# Shaping a minibinder against an anti-sigma factor antagonist

Our target is an anti-sigma factor antagonist from Streptosporangiales. The site is a largely hydrophobic patch of helices and loops with charged edges.

Here is the target: MPATERNHVITGTTCRGHVQPHPEVRLAVLRRPEYTIVRLRGELDMATAPALRNRLMALLHPGLRRIVLDLSGLTFCDATGLGLLVGIQNRTVSLGVDLRLSAPRWQLAKVLNSTGLDRGLKVHPTLTQALGGPDKRRLTARGGPRARAGR

And here is our 74-residue starting binder: MKLKSIKRFDFEKYIIYNLIFENDPNRFYFVVQRKEDKKLFLIGFSKKSKLLEEIKEFDTVEEMLDYLRREGII

The two are predicted to dock like this:
Amino acid sequence: MPATERNHVITGTTCRGHVQPHPEVRLAVLRRPEYTIVRLRGELDMATAPALRNRLMALLHPGLRRIVLDLSGLTFCDATGLGLLVGIQNRTVSLGVDLRLSAPRWQLAKVLNSTGLDRGLKVHPTLTQALGGPDKRRLTARGGPRARAGR
Amino acid sequence: MKLKSIKRFDFEKYIIYNLIFENDPNRFYFVVQRKEDKKLFLIGFSKKSKLLEEIKEFDTVEEMLDYLRREGII
């Protein structure tokens, strides 16, 4: 409802009169000795990228062997989002951390493939493959070219 | 219709440009430029639905600018 109250703690409640929830990509972390999985949900854009970048950077350290960003819940990714992903990749290379991306939805997957960004970003169709499954490039090269509408 | 500014993200192998318009066009546009061969990829999403509507490849900046002008994007 109408809100002029200054929230200084928790956002998104109506009792403080703040009607707009704070936009963010939701982040769920699962840590294992050999890898950390970070599941992302929401829209990655200019409004949400700064907070996500800070949280991802806080997870990165030299002792981490592999970090997998599960993109299956990411419903939108624009120029700012792509820049964040490339920036995280650069940081992980600097730290010796193996960054993998898993399960981008078709639109993001199409952008990554068409631009060649997936040549540097290790993109896998499934989380299982990103965790150390079969060679992902062989799976995507099956059976000739993907026929678009030609079928 | 009127380009207001371009935000640029410069990386080792790519430059990513966010095209920001004064008007409220029906689409978001951004460009990925691959440094290896200088190819450019124009990506357009619907502003309302946020669905991918266009990916178009160009060999040169001039070719891309010609396209943008022909389509009334700029």

The binder lays a sheet across the target helices carrying A79, L82, V86, V111 and T115, and reaches target F76 in a loop. All structures and binding effects here are computed estimates, untested by experiment. Each round changes the best design so far, which we call the parent sequence, and only improvements carry forward.

## Round 1: R34→D + I55→V

In the R34→D + I55→V variant, predicted recognition of the target is far poorer. On strand 3, aspartate turns a like-charge encounter with target R119 into a salt bridge, but gives up a hydrogen bond to target T115's backbone. On strand 5, valine loses the packing against target K110 and V111. Apparently the charge pairing cannot repay those losses.

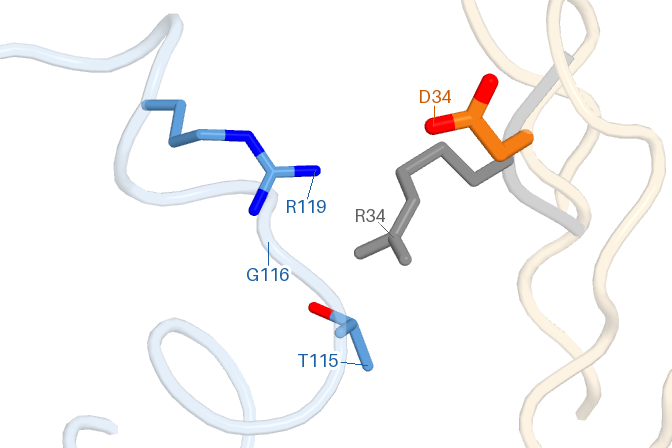
R34→D beside target T115, G116 and R119, with the old side chain gray, the new one orange and target residues blue. Dashes in these pictures mark polar contacts in a single prediction; only those that persist from model to model count as bonds in the text.

## Round 2: I43→H + K50→Y

With I43→H + K50→Y, modeled target engagement falls sharply. In the parent, I43 on strand 4 rests against target V111, and loop residue K50 forms a salt bridge with target E43. Histidine adds polarity and tyrosine removes the charge, but the variant cannot be placed reliably, so these remain possible explanations.

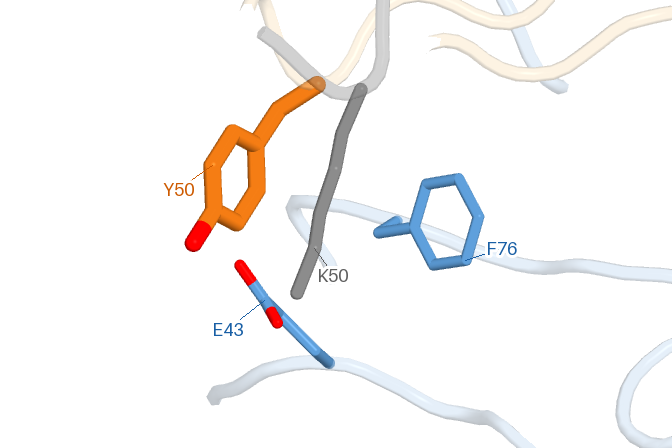
K50→Y near target E43 and F76, with the variant laid onto the parent's pose.

## Round 3: K7→Y + I16→V

Relative to the parent sequence, K7→Y + I16→V is predicted to bind far worse. Position 7, on strand 1, loses a glancing contact with target M46. On strand 2, valine keeps target A79 but no longer reaches L82, perhaps leaving hydrophobic surface uncovered.

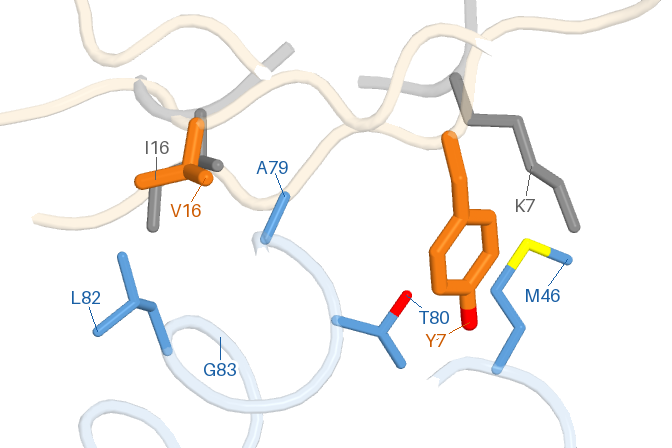
K7→Y + I16→V near target M46, A79 and L82.

## Round 4: I16→F + F45→Y

If the binder undergoes I16→F + F45→Y, we expect its complex to form more readily. Where isoleucine covers target A79 and L82, the larger ring also reaches G83, V86 and L117. On strand 4, Y45 keeps target F76 and adds Q107. Binder Y14 and N18 gain hydrogen bonds too. Fuller packing plausibly helps, and both changes enter the parent sequence.

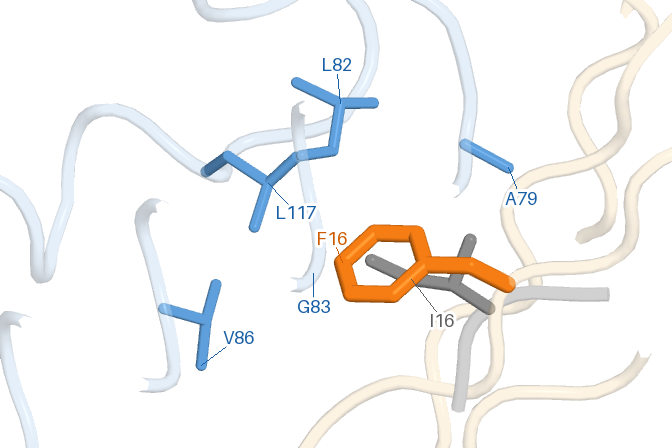
I16→F among target A79, L82, G83, V86 and L117.

## Round 5: F16→S + Y45→A

In terms of predicted binding, F16→S + Y45→A is a large step backward. Small, polar serine only grazes target V86, while alanine trades target F76 and Q107 for A79. The binder shifts on the site, suggesting that one or both rings help seat it.

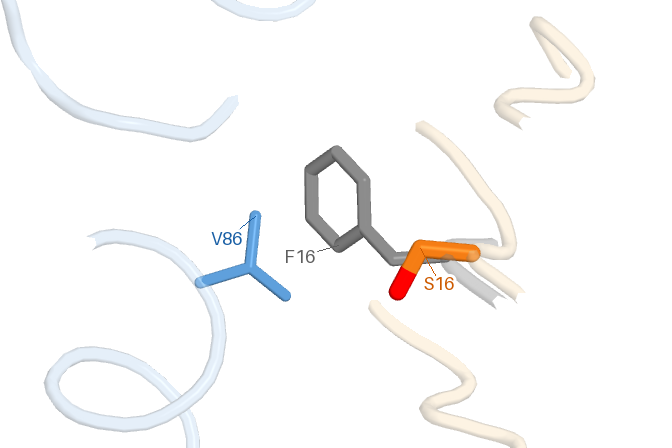
F16→S near target V86, with the parent laid onto the new pose.

## Round 6: F28→Y + V32→A

The computed effect of F28→Y + V32→A on binding is strongly detrimental. Both sit on strand 3. Tyrosine still meets target F76, but alanine falls short of target T115, and binder N18 loses its hydrogen bond to target D78. A gap under the sheet could be responsible, as could the added hydroxyl.

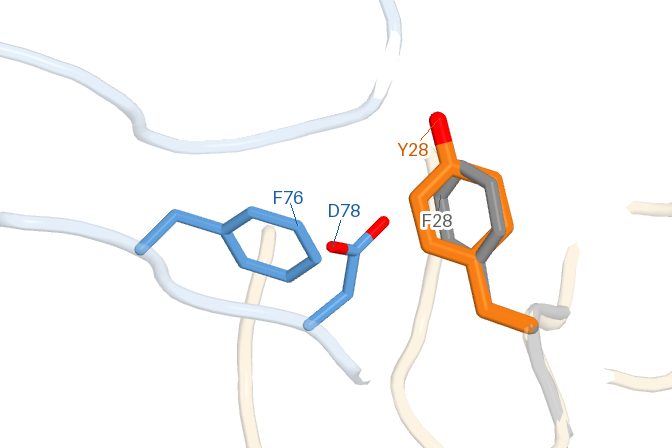
F28→Y near target F76 and D78, with the parent laid onto the new pose.

## Round 7: I20→V + Y45→F

In the I20→V + Y45→F variant, predicted recognition is essentially intact, and the parent stays. Valine on strand 2 lets go of target M46, while phenylalanine keeps target F76 without Q107. Both lost contacts look dispensable, which points toward F16 as the main contributor in round 4.

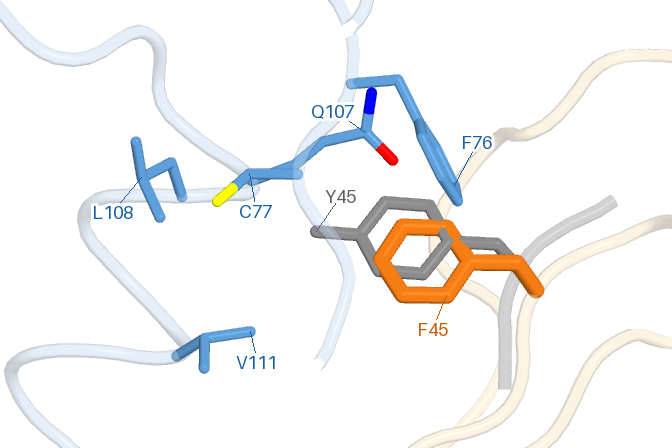
Y45→F near target F76, Q107 and V111.

## Round 8: Y45→P + L52→I

Modeled engagement with Y45→P + L52→I is greatly reduced, and no dependable pose emerges. Proline removes the ring facing target F76 and, lacking a backbone NH, may disrupt strand 4. Isoleucine branches closer to the backbone than leucine, and may fit the loop's niche against target W106, Q107, K110 and V111 less well.

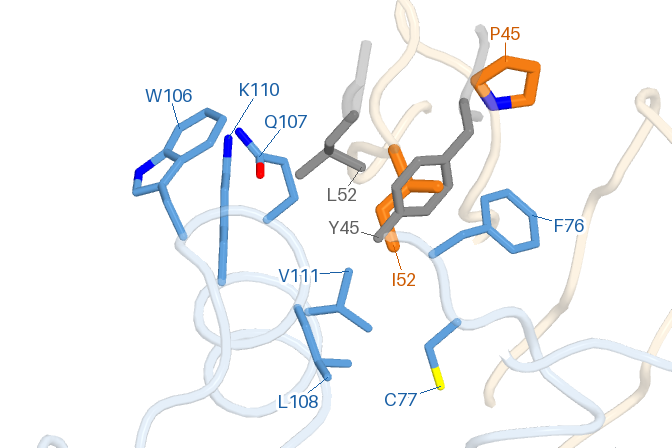
Y45→P + L52→I near target F76, W106, Q107 and K110.

## Round 9: Y14→N + E36→D

Relative to the parent sequence, Y14→N + E36→D is expected to bind worse. On strand 2, Y14 hydrogen-bonds to the backbone of target T115, G116 and L117, whereas asparagine merely brushes L117. In the loop, aspartate loses the salt bridge to target R119. Both replacements seem to lack reach.

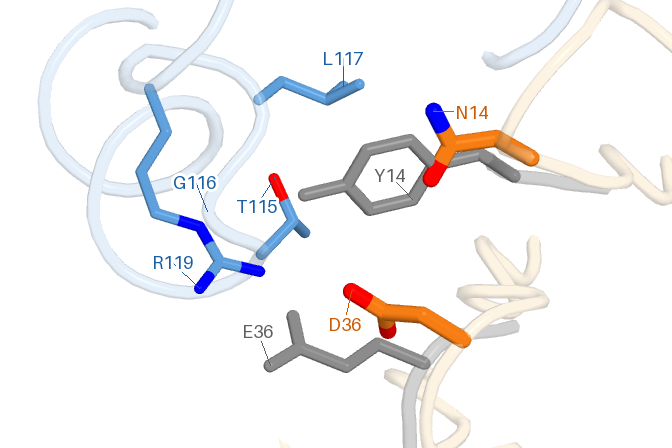
Y14→N + E36→D beside target T115, G116, L117 and R119.

## Round 10: F16→L + N18→D

With F16→L + N18→D, the complex is predicted to form much less readily. Leucine retains only target L82 from the ring's broad footprint. On strand 2, aspartate loses asparagine's hydrogen bonds to target D78, T80 and the A79 backbone, and its charge may repel D78. The pose shifts as well.

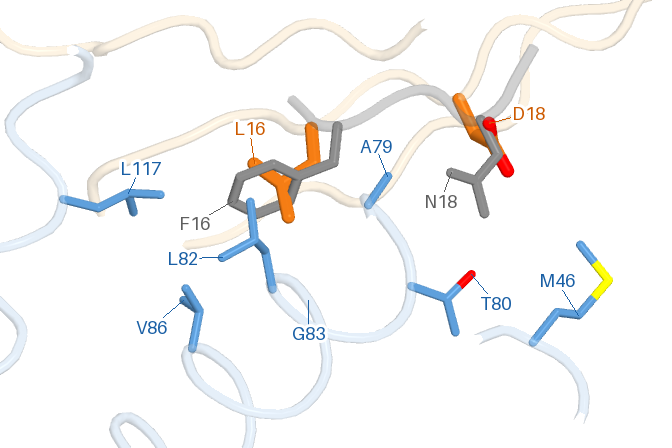
F16→L + N18→D near target A79, T80, L82 and V86.

## Round 11: F16→I + F41→L

For modeled binding, F16→I + F41→L is a step backward. Isoleucine retreats to target A79 and L82, and the hydrogen bonds gained in round 4 disappear, suggesting that the ring helps position its neighbors. On strand 4, leucine keeps target T115 but loses S114, which may add to the cost.

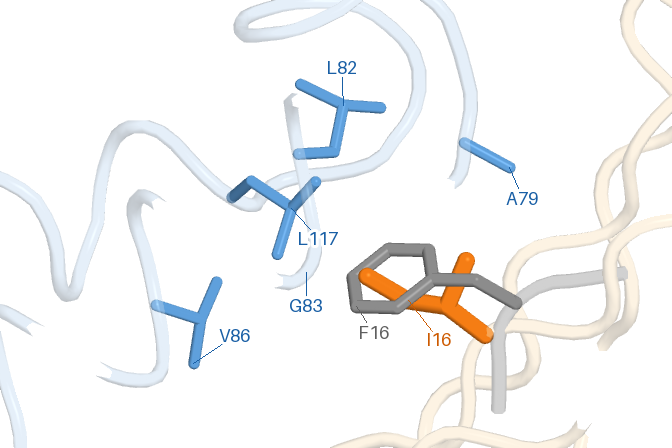
F16→I among target A79, L82, G83, V86 and L117.

## Round 12: F28→M + V32→N

The predicted effect of F28→M + V32→N is strongly unfavorable. A flexible chain replaces the ring against target F76, and an amide replaces the valine against target T115. Burying that amide could be costly, but without a trustworthy pose we cannot see the cause.

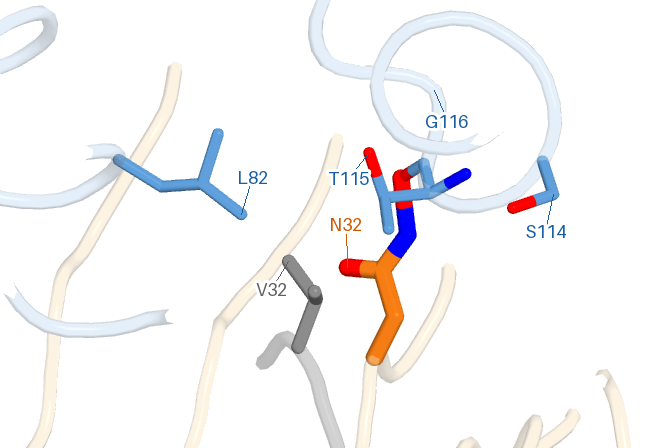
V32→N near target L82, S114, T115 and G116.

## Round 13: F28→I + S46→N

In the F28→I + S46→N variant, predicted recognition is better. Isoleucine lies against target F76, as phenylalanine does, and binder position 46, on strand 4, makes no lasting target contact before or after. The contacts do not explain this gain. Both changes join the parent sequence.

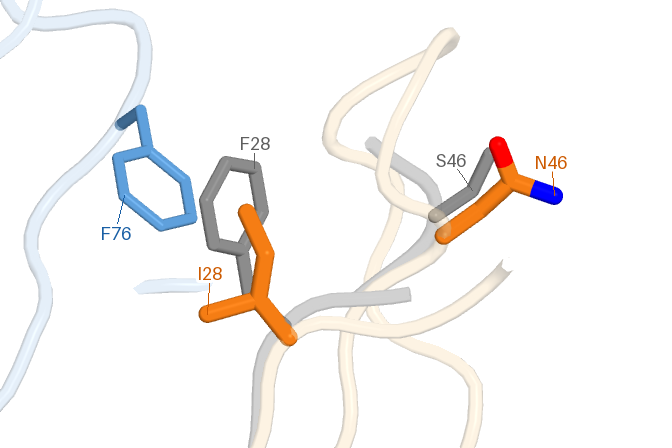
F28→I + S46→N with target F76.

## Round 14: F30→L + R34→H

With F30→L + R34→H, computed engagement drops far below the parent's. On strand 3, leucine keeps target D78 and A79 but misses L82. Histidine preserves the hydrogen bond to target T115's backbone, although binder Y14 loses its bonds to target T115 and L117. Thinner central packing is a plausible cause, but we cannot separate the changes.

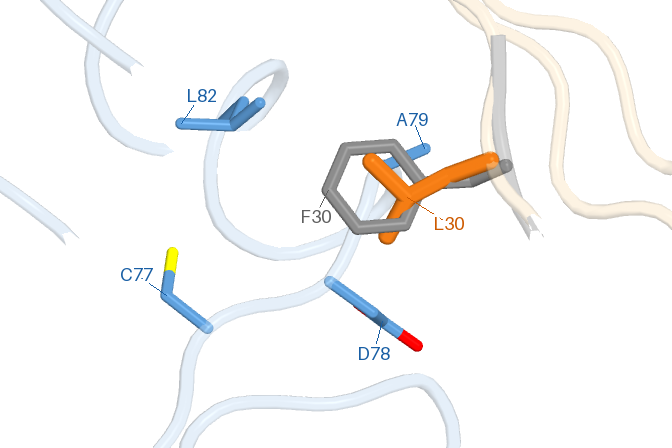
F30→L beside target C77, D78, A79 and L82.

## Round 15: N18→S + F41→L

Relative to the parent sequence, N18→S + F41→L is predicted to bind far worse, with no convincing placement on the target. Serine may be too short for asparagine's hydrogen bonds around target D78 and T80. Leucine again replaces the ring covering target S114 and T115, so either change could matter.

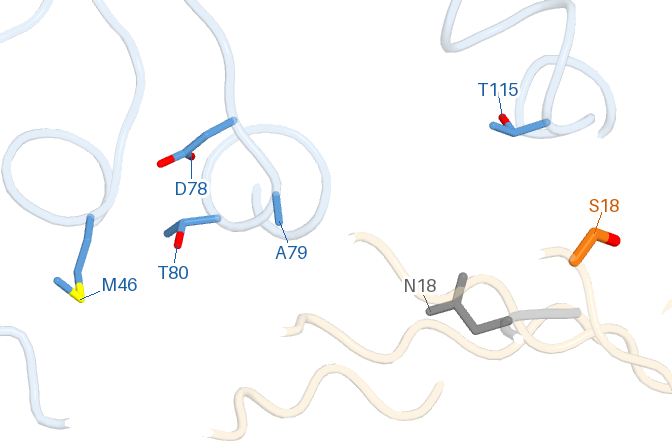
N18→S near target M46, D78, A79 and T80.

## Round 16: F11→Y + V32→I

If the binder undergoes F11→Y + V32→I, we expect its complex to form less readily. The loop tyrosine adds target G87 to G83 and V86, and isoleucine adds target L82 to T115. Yet binder N18 loses its hold on target D78 and A79. Extra bulk may be disturbing more valuable contacts.

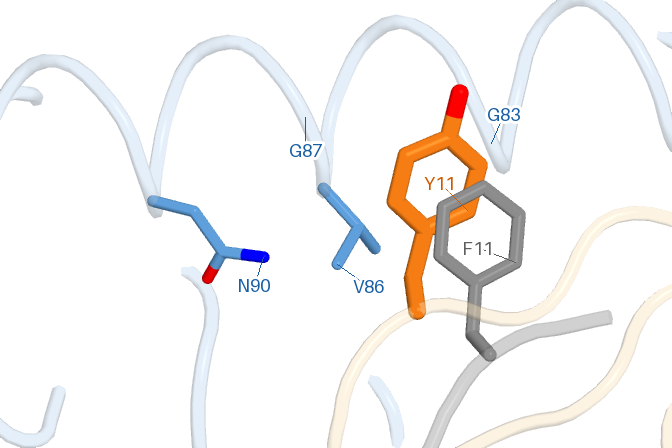
F11→Y beside target G83, V86, G87 and N90.

## Round 17: E36→P + I43→V

In terms of predicted binding, E36→P + I43→V is neither a clear gain nor a loss, so the parent stays. Proline gives up what is by now a faint contact with target R119. Valine still meets target V111, which binder F30 now touches too, perhaps making up for the smaller side chain.

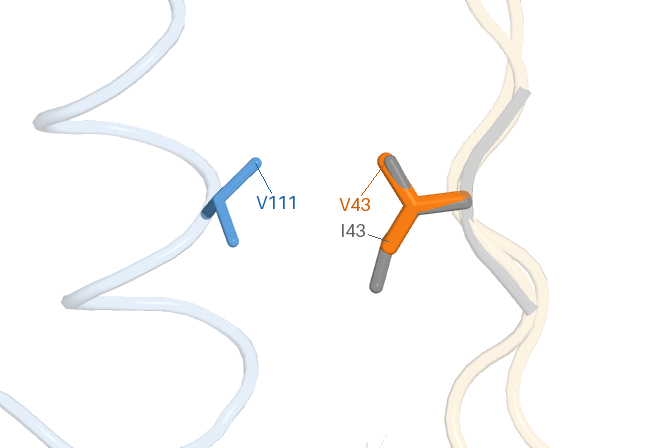
I43→V beside target V111.

## What this target wants

The best design comes from round 13, carries I16→F + F28→I + F45→Y + S46→N, and is predicted to bind far better than the start.

Here is its sequence: MKLKSIKRFDFEKYIFYNLIFENDPNRIYFVVQRKEDKKLFLIGYNKKSKLLEEIKEFDTVEEMLDYLRREGII

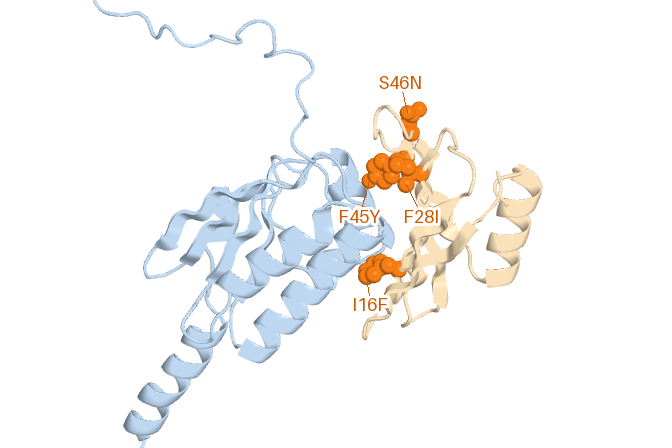
The final complex, with the target pale blue, the binder pale orange and side chains that differ from the start as orange spheres.

Because the changes come in pairs, lessons about single positions are inferences. The predictions favor an aromatic center, with binder F16 spanning target A79 through V86 and reaching L117, and binder F30 beside it. Around them, they favor binder Y14 and R34 hydrogen-bonding to the target backbone near T115, and neutral N18 bonding to target D78 and T80.

Hydrophobic packing completes the favored interface. Binder I28 and either phenylalanine or tyrosine at 45 meet target F76. Binder V32 and F41 cover target T115, while binder L52 and I55 lie along the target helix around K110. Binder positions 20 and 43 appear to tolerate valine, and 36 tolerates proline.

The predictions argue against shrinking the central rings, putting proline in strand 4, placing an acid near target D78, or altering the size or polarity of binder V32. They also suggest judging every new contact by the packing and hydrogen bonds it displaces.